# Substitutions in a minibinder against a DUF1643 domain-containing protein

The target was a DUF1643 domain-containing protein from Rhodobacterales.

Target sequence: MIIKKFNKDGMHSRAEYSACMKYRYSLSREWSPKAPRVLILLLNPSTANEKSDDPTILRCRKRVSSLGFGSMRICNLFAFSSKNPKNLLIEPEPIGPKNDKTILAACDWLKDGPSEPVVICGWGTNGVILNRGDIVKEILTKNSLNIFCLGLTGNNQPKHPLYVSYAKEIMLWT

Starting binder sequence: SEYTGEPDPNSPDFRELKRMHEELDRQYSGRLRAIDAEAAASGSPDAEATRRRKKTAAIAKYFDLQFAAWDDFAAKQQ

All structures and binding outcomes described here were predicted computationally, and none was measured.

## Phe14His/Tyr62Asp

The first step, Phe14His/Tyr62Asp, underperformed the starting design in silico. In binder helix 2, Asp62 replaced aromatic packing against target Asn126 with hydrogen bonds to Thr125 and Asn126. In helix 1, His14 only grazed target Arg59, against which Phe14 had rested. The new bonds may not have compensated for the lost packing. The starting design remained the template, the best design so far and the basis for the next step.

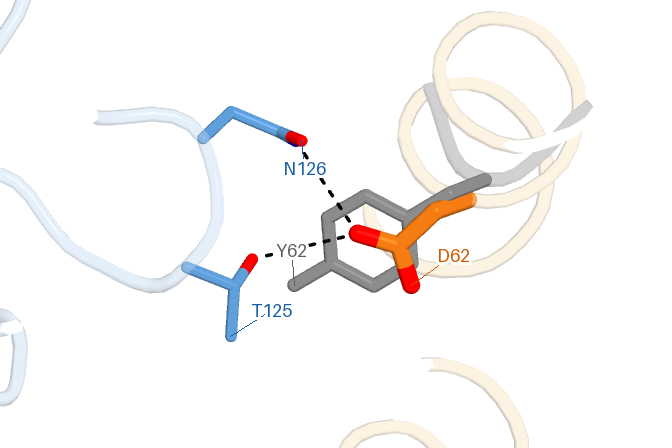
Binder Tyr62Asp beside target Thr125 and Asn126, with the old side chain gray, the new one orange and target residues blue. Only one of the repeated predictions is pictured each time, with dashes for its possible hydrogen bonds; only those that persist from model to model count as bonds in the text.

## His21Arg/Ser29Ala/Ile59Thr

The predicted effect of His21Arg/Ser29Ala/Ile59Thr was strongly negative. In the template, binder His21 lay against target Tyr163, Ser29 hydrogen-bonded to the backbone of target Asn155, and Ile59 met target Leu89 and Ile129. Removing the serine hydroxyl or making position 59 more polar could have been costly, but the variant could not be placed reliably on the target.

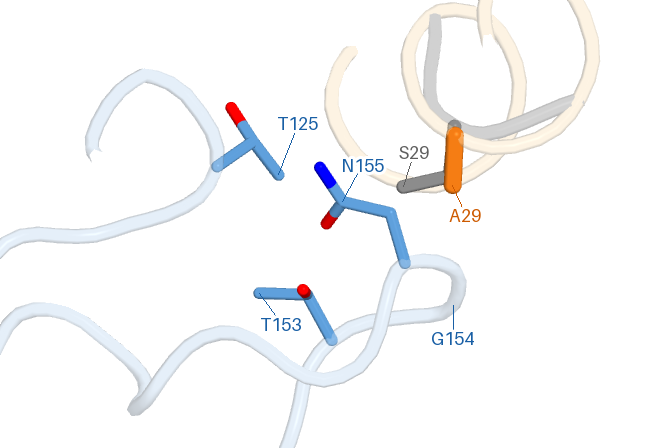
Binder Ser29Ala, overlaid on the template's pose, near target Thr153, Gly154 and Asn155.

## Ser29Asp/Asp64Tyr

Ser29Asp/Asp64Tyr underperformed the template by a wide margin in silico. It put a negative charge where binder Ser29 had met the target loop at Gly154 and Asn155, and removed the carboxylate that paired binder Asp64 with target Lys86. With no dependable binding mode, the two effects could not be separated.

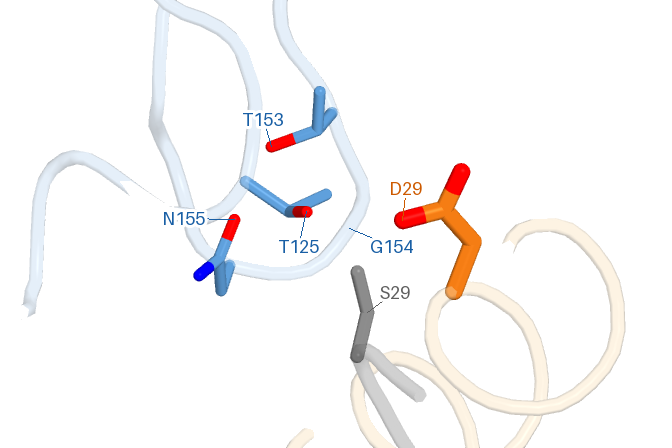
Binder Ser29Asp with target Thr153, Gly154 and Asn155.

## Ser1Tyr/Arg33Thr/Ile59Leu

For Ser1Tyr/Arg33Thr/Ile59Leu, the predicted effect was large and negative. Binder position 1 made no stable contact either way, and Leu59 still met target Leu89 and Ile129. The short Thr33, however, lost arginine's hydrogen bond to the backbone of target Gly154, and binder Tyr28 lost both its packing and its hydrogen bond with target Asn126. These losses along helix 1 offered a plausible explanation.

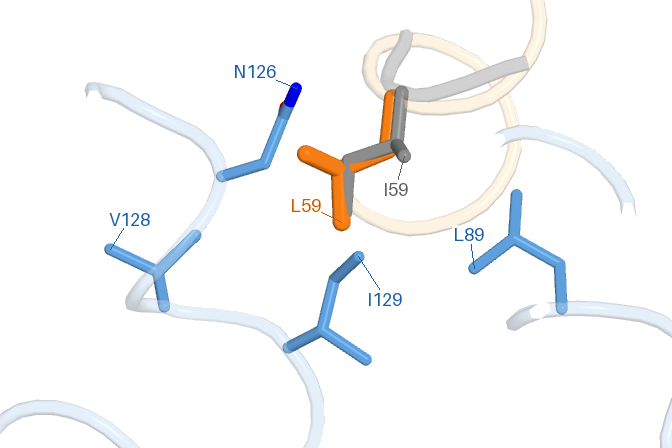
Binder Ile59Leu among target Leu89, Asn126, Val128 and Ile129.

## Glu6Trp/Ser29Thr

In silico, Glu6Trp/Ser29Thr greatly underperformed the template. Glu6, in the binder's N-terminal loop, had touched target Leu58, formed a salt bridge with Lys62 and hydrogen-bonded to Tyr166; Trp6 lay against target Arg59 and Leu162 instead. Binder Thr29 stayed against target Gly154 and Asn155 but lost the backbone hydrogen bond, perhaps because its added methyl group constrained the hydroxyl.

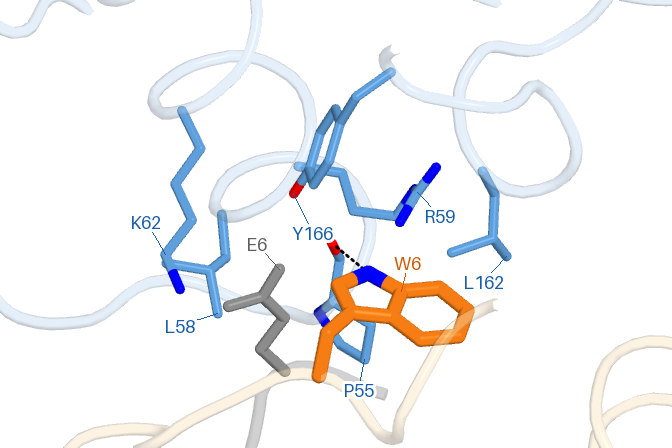
Binder Glu6Trp with target Leu58, Arg59, Lys62, Leu162 and Tyr166.

## Glu6Gln/Tyr62Glu/Asp64Tyr

Glu6Gln/Tyr62Glu/Asp64Tyr had a strongly negative predicted effect. The binder gave up the charges that had paired with target Lys62 and Lys86, along with the ring that had rested on target Asn126. The modelled complex was too uncertain to show new contacts.

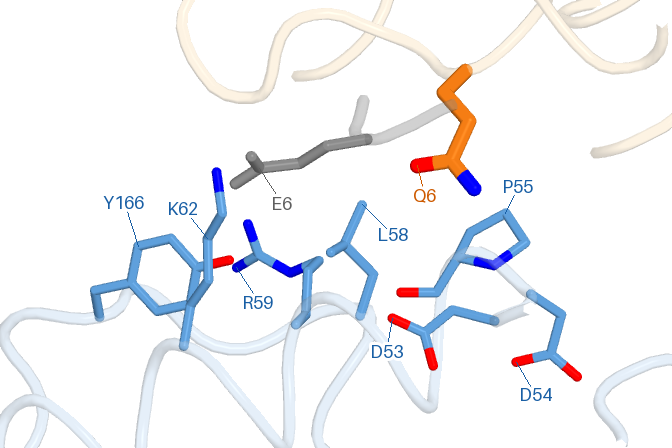
Binder Glu6Gln, superimposed on the template's pose, near target Leu58, Lys62 and Tyr166.

## His21Leu/Phe67Trp

The His21Leu/Phe67Trp variant underperformed severely in silico. Leucine replaced the binder's imidazole beside target Tyr163, while tryptophan enlarged the ring beside target Asn84. Either shape may have fitted poorly, although no trustworthy structure emerged to show this.

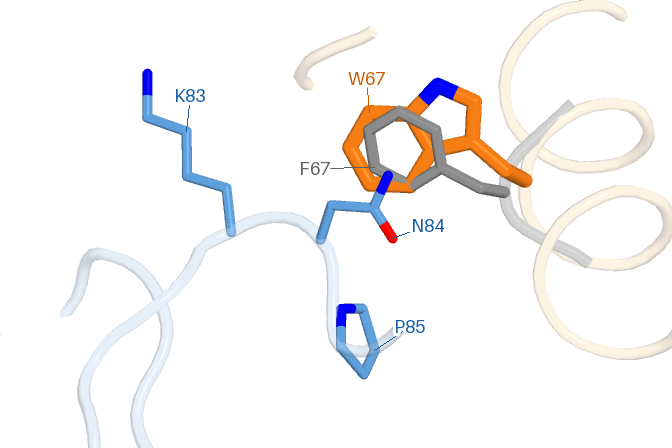
Binder Phe67Trp beside target Lys83, Asn84 and Pro85.

## Phe14Thr/Asp25Lys/Thr56Lys

With Phe14Thr/Asp25Lys/Thr56Lys, the predicted effect was strongly negative. The binder lost its ring against target Arg59 and gained lysines where Asp25 had met target Thr125 and Thr56 had brushed target Leu89. Added positive charge might suit a site bearing arginine and lysines poorly, but the variant's placement was unresolved.

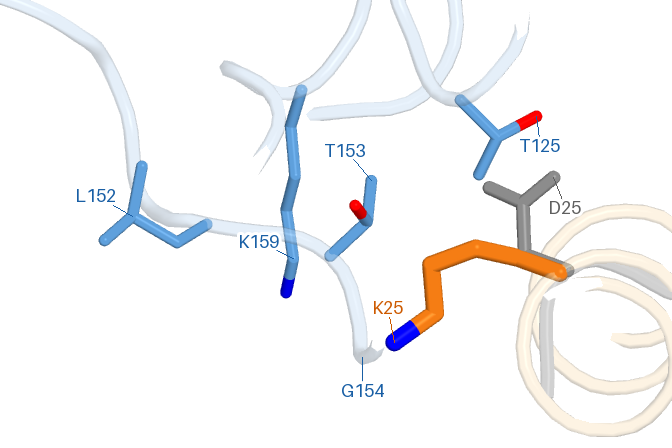
Binder Asp25Lys, laid onto the template's pose, near target Thr125, Gly154 and Lys159.

## Phe14Gln/His21Tyr

Phe14Gln/His21Tyr substantially underperformed the template in silico. Binder Tyr21 maintained contact with target Tyr163, but binder Lys18 lost it. Gln14 gave up the packing against target Arg59 and only skimmed Leu162. All three steps that put a polar residue at position 14 fared worse, suggesting a role for the phenyl ring, though none tested it alone.

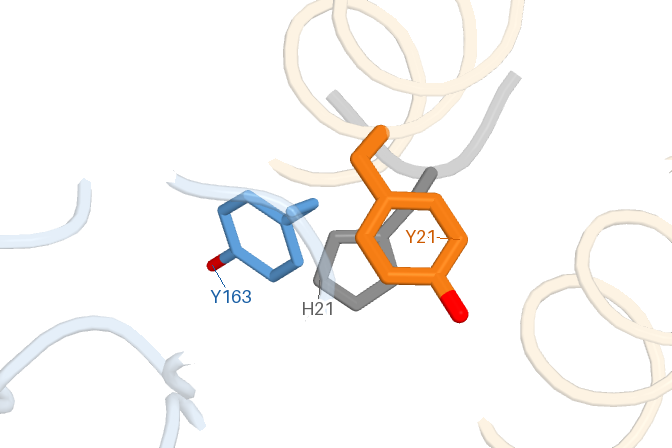
Binder His21Tyr beside target Tyr163.

## Ser1Gly/His21Leu/Arg33Leu

A large negative effect was predicted for Ser1Gly/His21Leu/Arg33Leu. Binder Ser1 had no lasting contact to lose, so the likelier causes were removal of the His21 ring from target Tyr163 and of the Arg33 hydrogen bond to target Gly154. The variant found no well-defined position on the target.

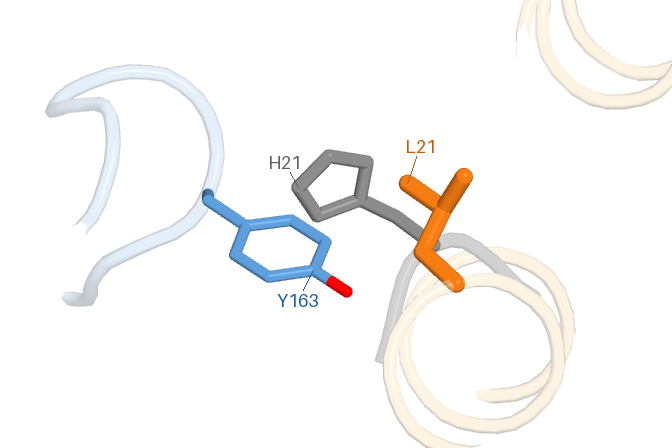
Binder His21Leu with target Tyr163.

## Ser1Trp/Phe63Asn/Asp64Tyr

Ser1Trp/Phe63Asn/Asp64Tyr underperformed heavily in silico. Binder Phe63 had nestled among target Leu43, Pro85, Lys86, Leu89, Asn126 and Ile129, a largely nonpolar patch that a small, polar asparagine would probably cover poorly. The salt bridge to target Lys86 was also no longer possible. Like the other variants carrying Asp64Tyr, this one yielded no reliable complex.

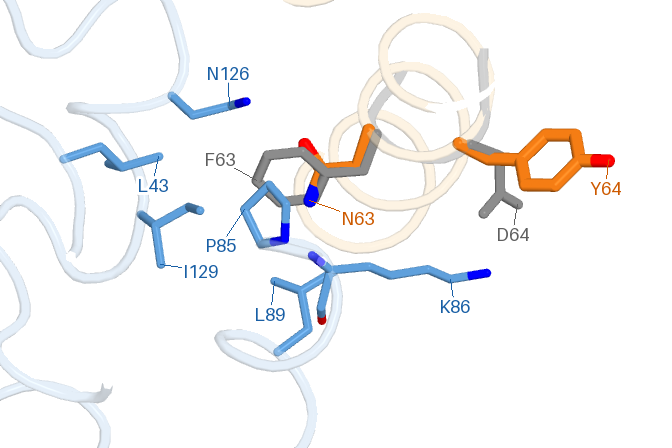
Binder Phe63Asn/Asp64Tyr, overlaid on the template's pose, with target Leu43, Pro85, Lys86, Leu89, Asn126 and Ile129.

## Ala34Glu/Ile59Leu

The predicted effect of Ala34Glu/Ile59Leu was negative. Binder position 34 did not engage the target before or after, and Leu59 retained contact with target Leu89 and Ile129. Elsewhere, binder Asp25, Tyr28 and Phe63 lost packing against target Thr125, Asn126 and Leu43, respectively, which suggested a small shift in how the helices sat.

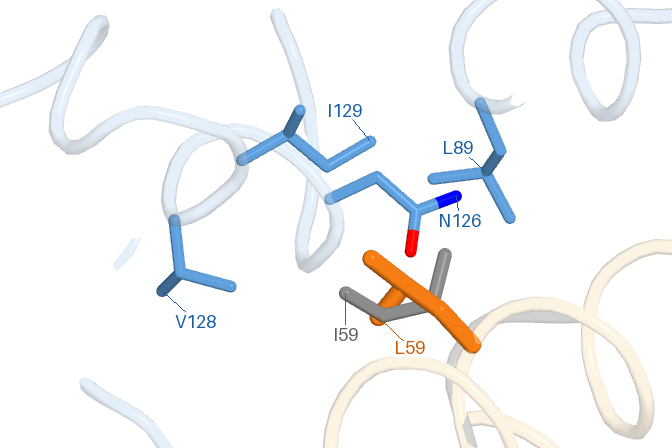
Binder Ile59Leu near target Leu89, Asn126, Val128 and Ile129.

## Tyr62Phe/Gln66Met/Phe67Glu

Tyr62Phe/Gln66Met/Phe67Glu outperformed the template in silico. Binder Met66 settled against target Tyr163, which glutamine had scarcely reached, while Phe62 and Glu67 kept only marginal contact with target Asn126 and Asn84, respectively. Binder Trp70 gained a hydrogen bond to Tyr163, and Asp25 exchanged packing on target Thr125 for a hydrogen bond. On the other hand, binder Tyr3 and Leu17 lost their packing, and Lys18 approached the like-charged target Arg59.

A flexible, nonpolar methionine suits an aromatic surface, so a better fit around Tyr163 may have outweighed these costs, although no substitution was isolated. All three were carried forward in the new template.

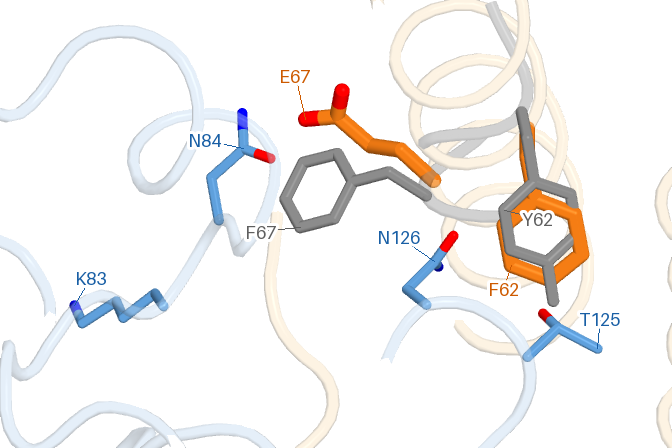
Binder Tyr62Phe/Phe67Glu with target Lys83, Asn84, Thr125 and Asn126.

## Pro7Ile/Tyr28His

On the updated template, Pro7Ile/Tyr28His had a positive predicted effect. Binder Ile7 preserved the nonpolar contact with target Pro55. The smaller His28 kept the hydrogen bond to target Asn126 without tyrosine's packing on Thr125 and Asn126, and binder Ile59 now reached Asn126. Binder Glu6 lost its contacts with target Leu58 and Lys62, including the salt bridge. These changes did not clearly explain the gain. Both substitutions joined the template.

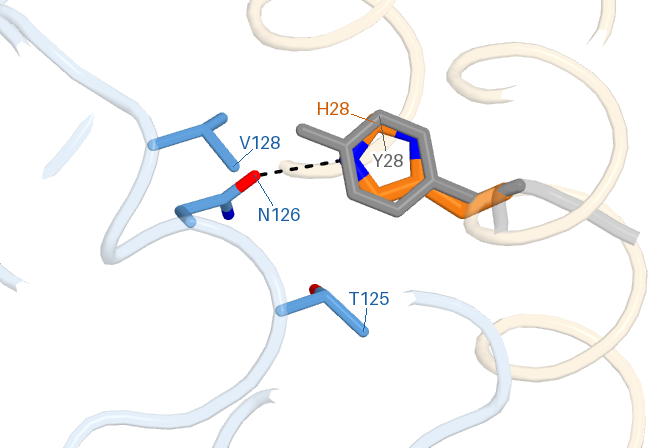
Binder Tyr28His beside target Thr125, Asn126 and Val128.

## Glu2Asn/Glu67Val

For Glu2Asn/Glu67Val, the predicted effect was essentially neutral. Binder Asn2 rested against target Lys83 as glutamate had, and Val67 exchanged a faint contact with target Asn84 for packing on Pro85. Binder Ala60 and Phe63 also gained contact with target Lys86 and Leu89, respectively. The added packing brought no evident benefit, and the template was retained.

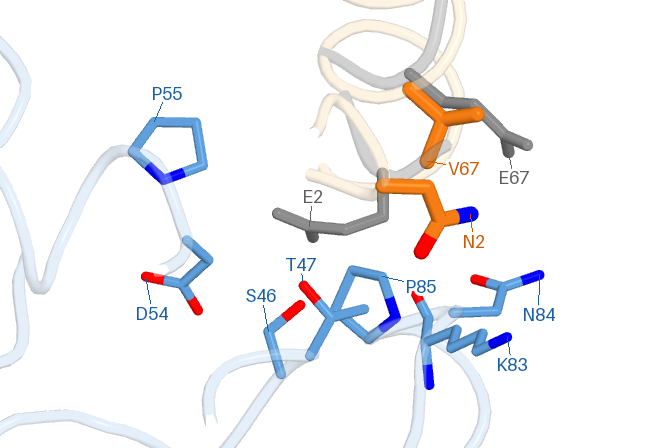
Binder Glu2Asn/Glu67Val with target Thr47, Pro55, Lys83, Asn84 and Pro85.

## Pro7Ile/Tyr28His/Tyr62Phe/Gln66Met/Phe67Glu

The best design overall carried these five substitutions. It far outperformed the starting design in silico, and its interface was predicted with confidence.

Final binder sequence: SEYTGEIDPNSPDFRELKRMHEELDRQHSGRLRAIDAEAAASGSPDAEATRRRKKTAAIAKFFDLMEAAWDDFAAKQQ

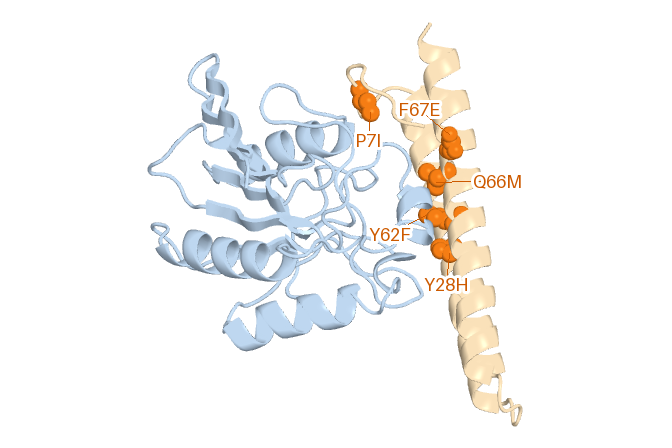
The whole final complex, with the target pale blue, the binder pale orange and side chains that differ from the start as orange spheres.

Because every step combined substitutions, the preferences of individual positions remained inferences. The predictions favored surrounding target Tyr163 with binder Lys18, His21, Met66 and Trp70, combining rings and flexible chains with a hydrogen bond. They also favored nonpolar binder side chains at Ile59 and Phe63 for the target patch around Pro85, Leu89 and Ile129, at Phe14 for target Arg59, and at position 7 for target Pro55. The preferred polar contacts were hydrogen bonds from binder Asp25 and His28 to target Thr125 and Asn126, hydrogen bonds from the small Ser29 and long Arg33 to the target backbone at Gly154, and an acidic residue at position 64 facing target Lys86.

The binder's ring at position 67, hydroxyl at position 62 and Glu6 salt bridge appeared dispensable. The predictions disfavored combinations that made binder Phe14 or Phe63 polar, made position 62 acidic, reversed the charge of Asp25, or replaced His21, Ser29, Arg33, Ile59 or Asp64, even through changes as conservative as Ser29Thr or Ile59Leu.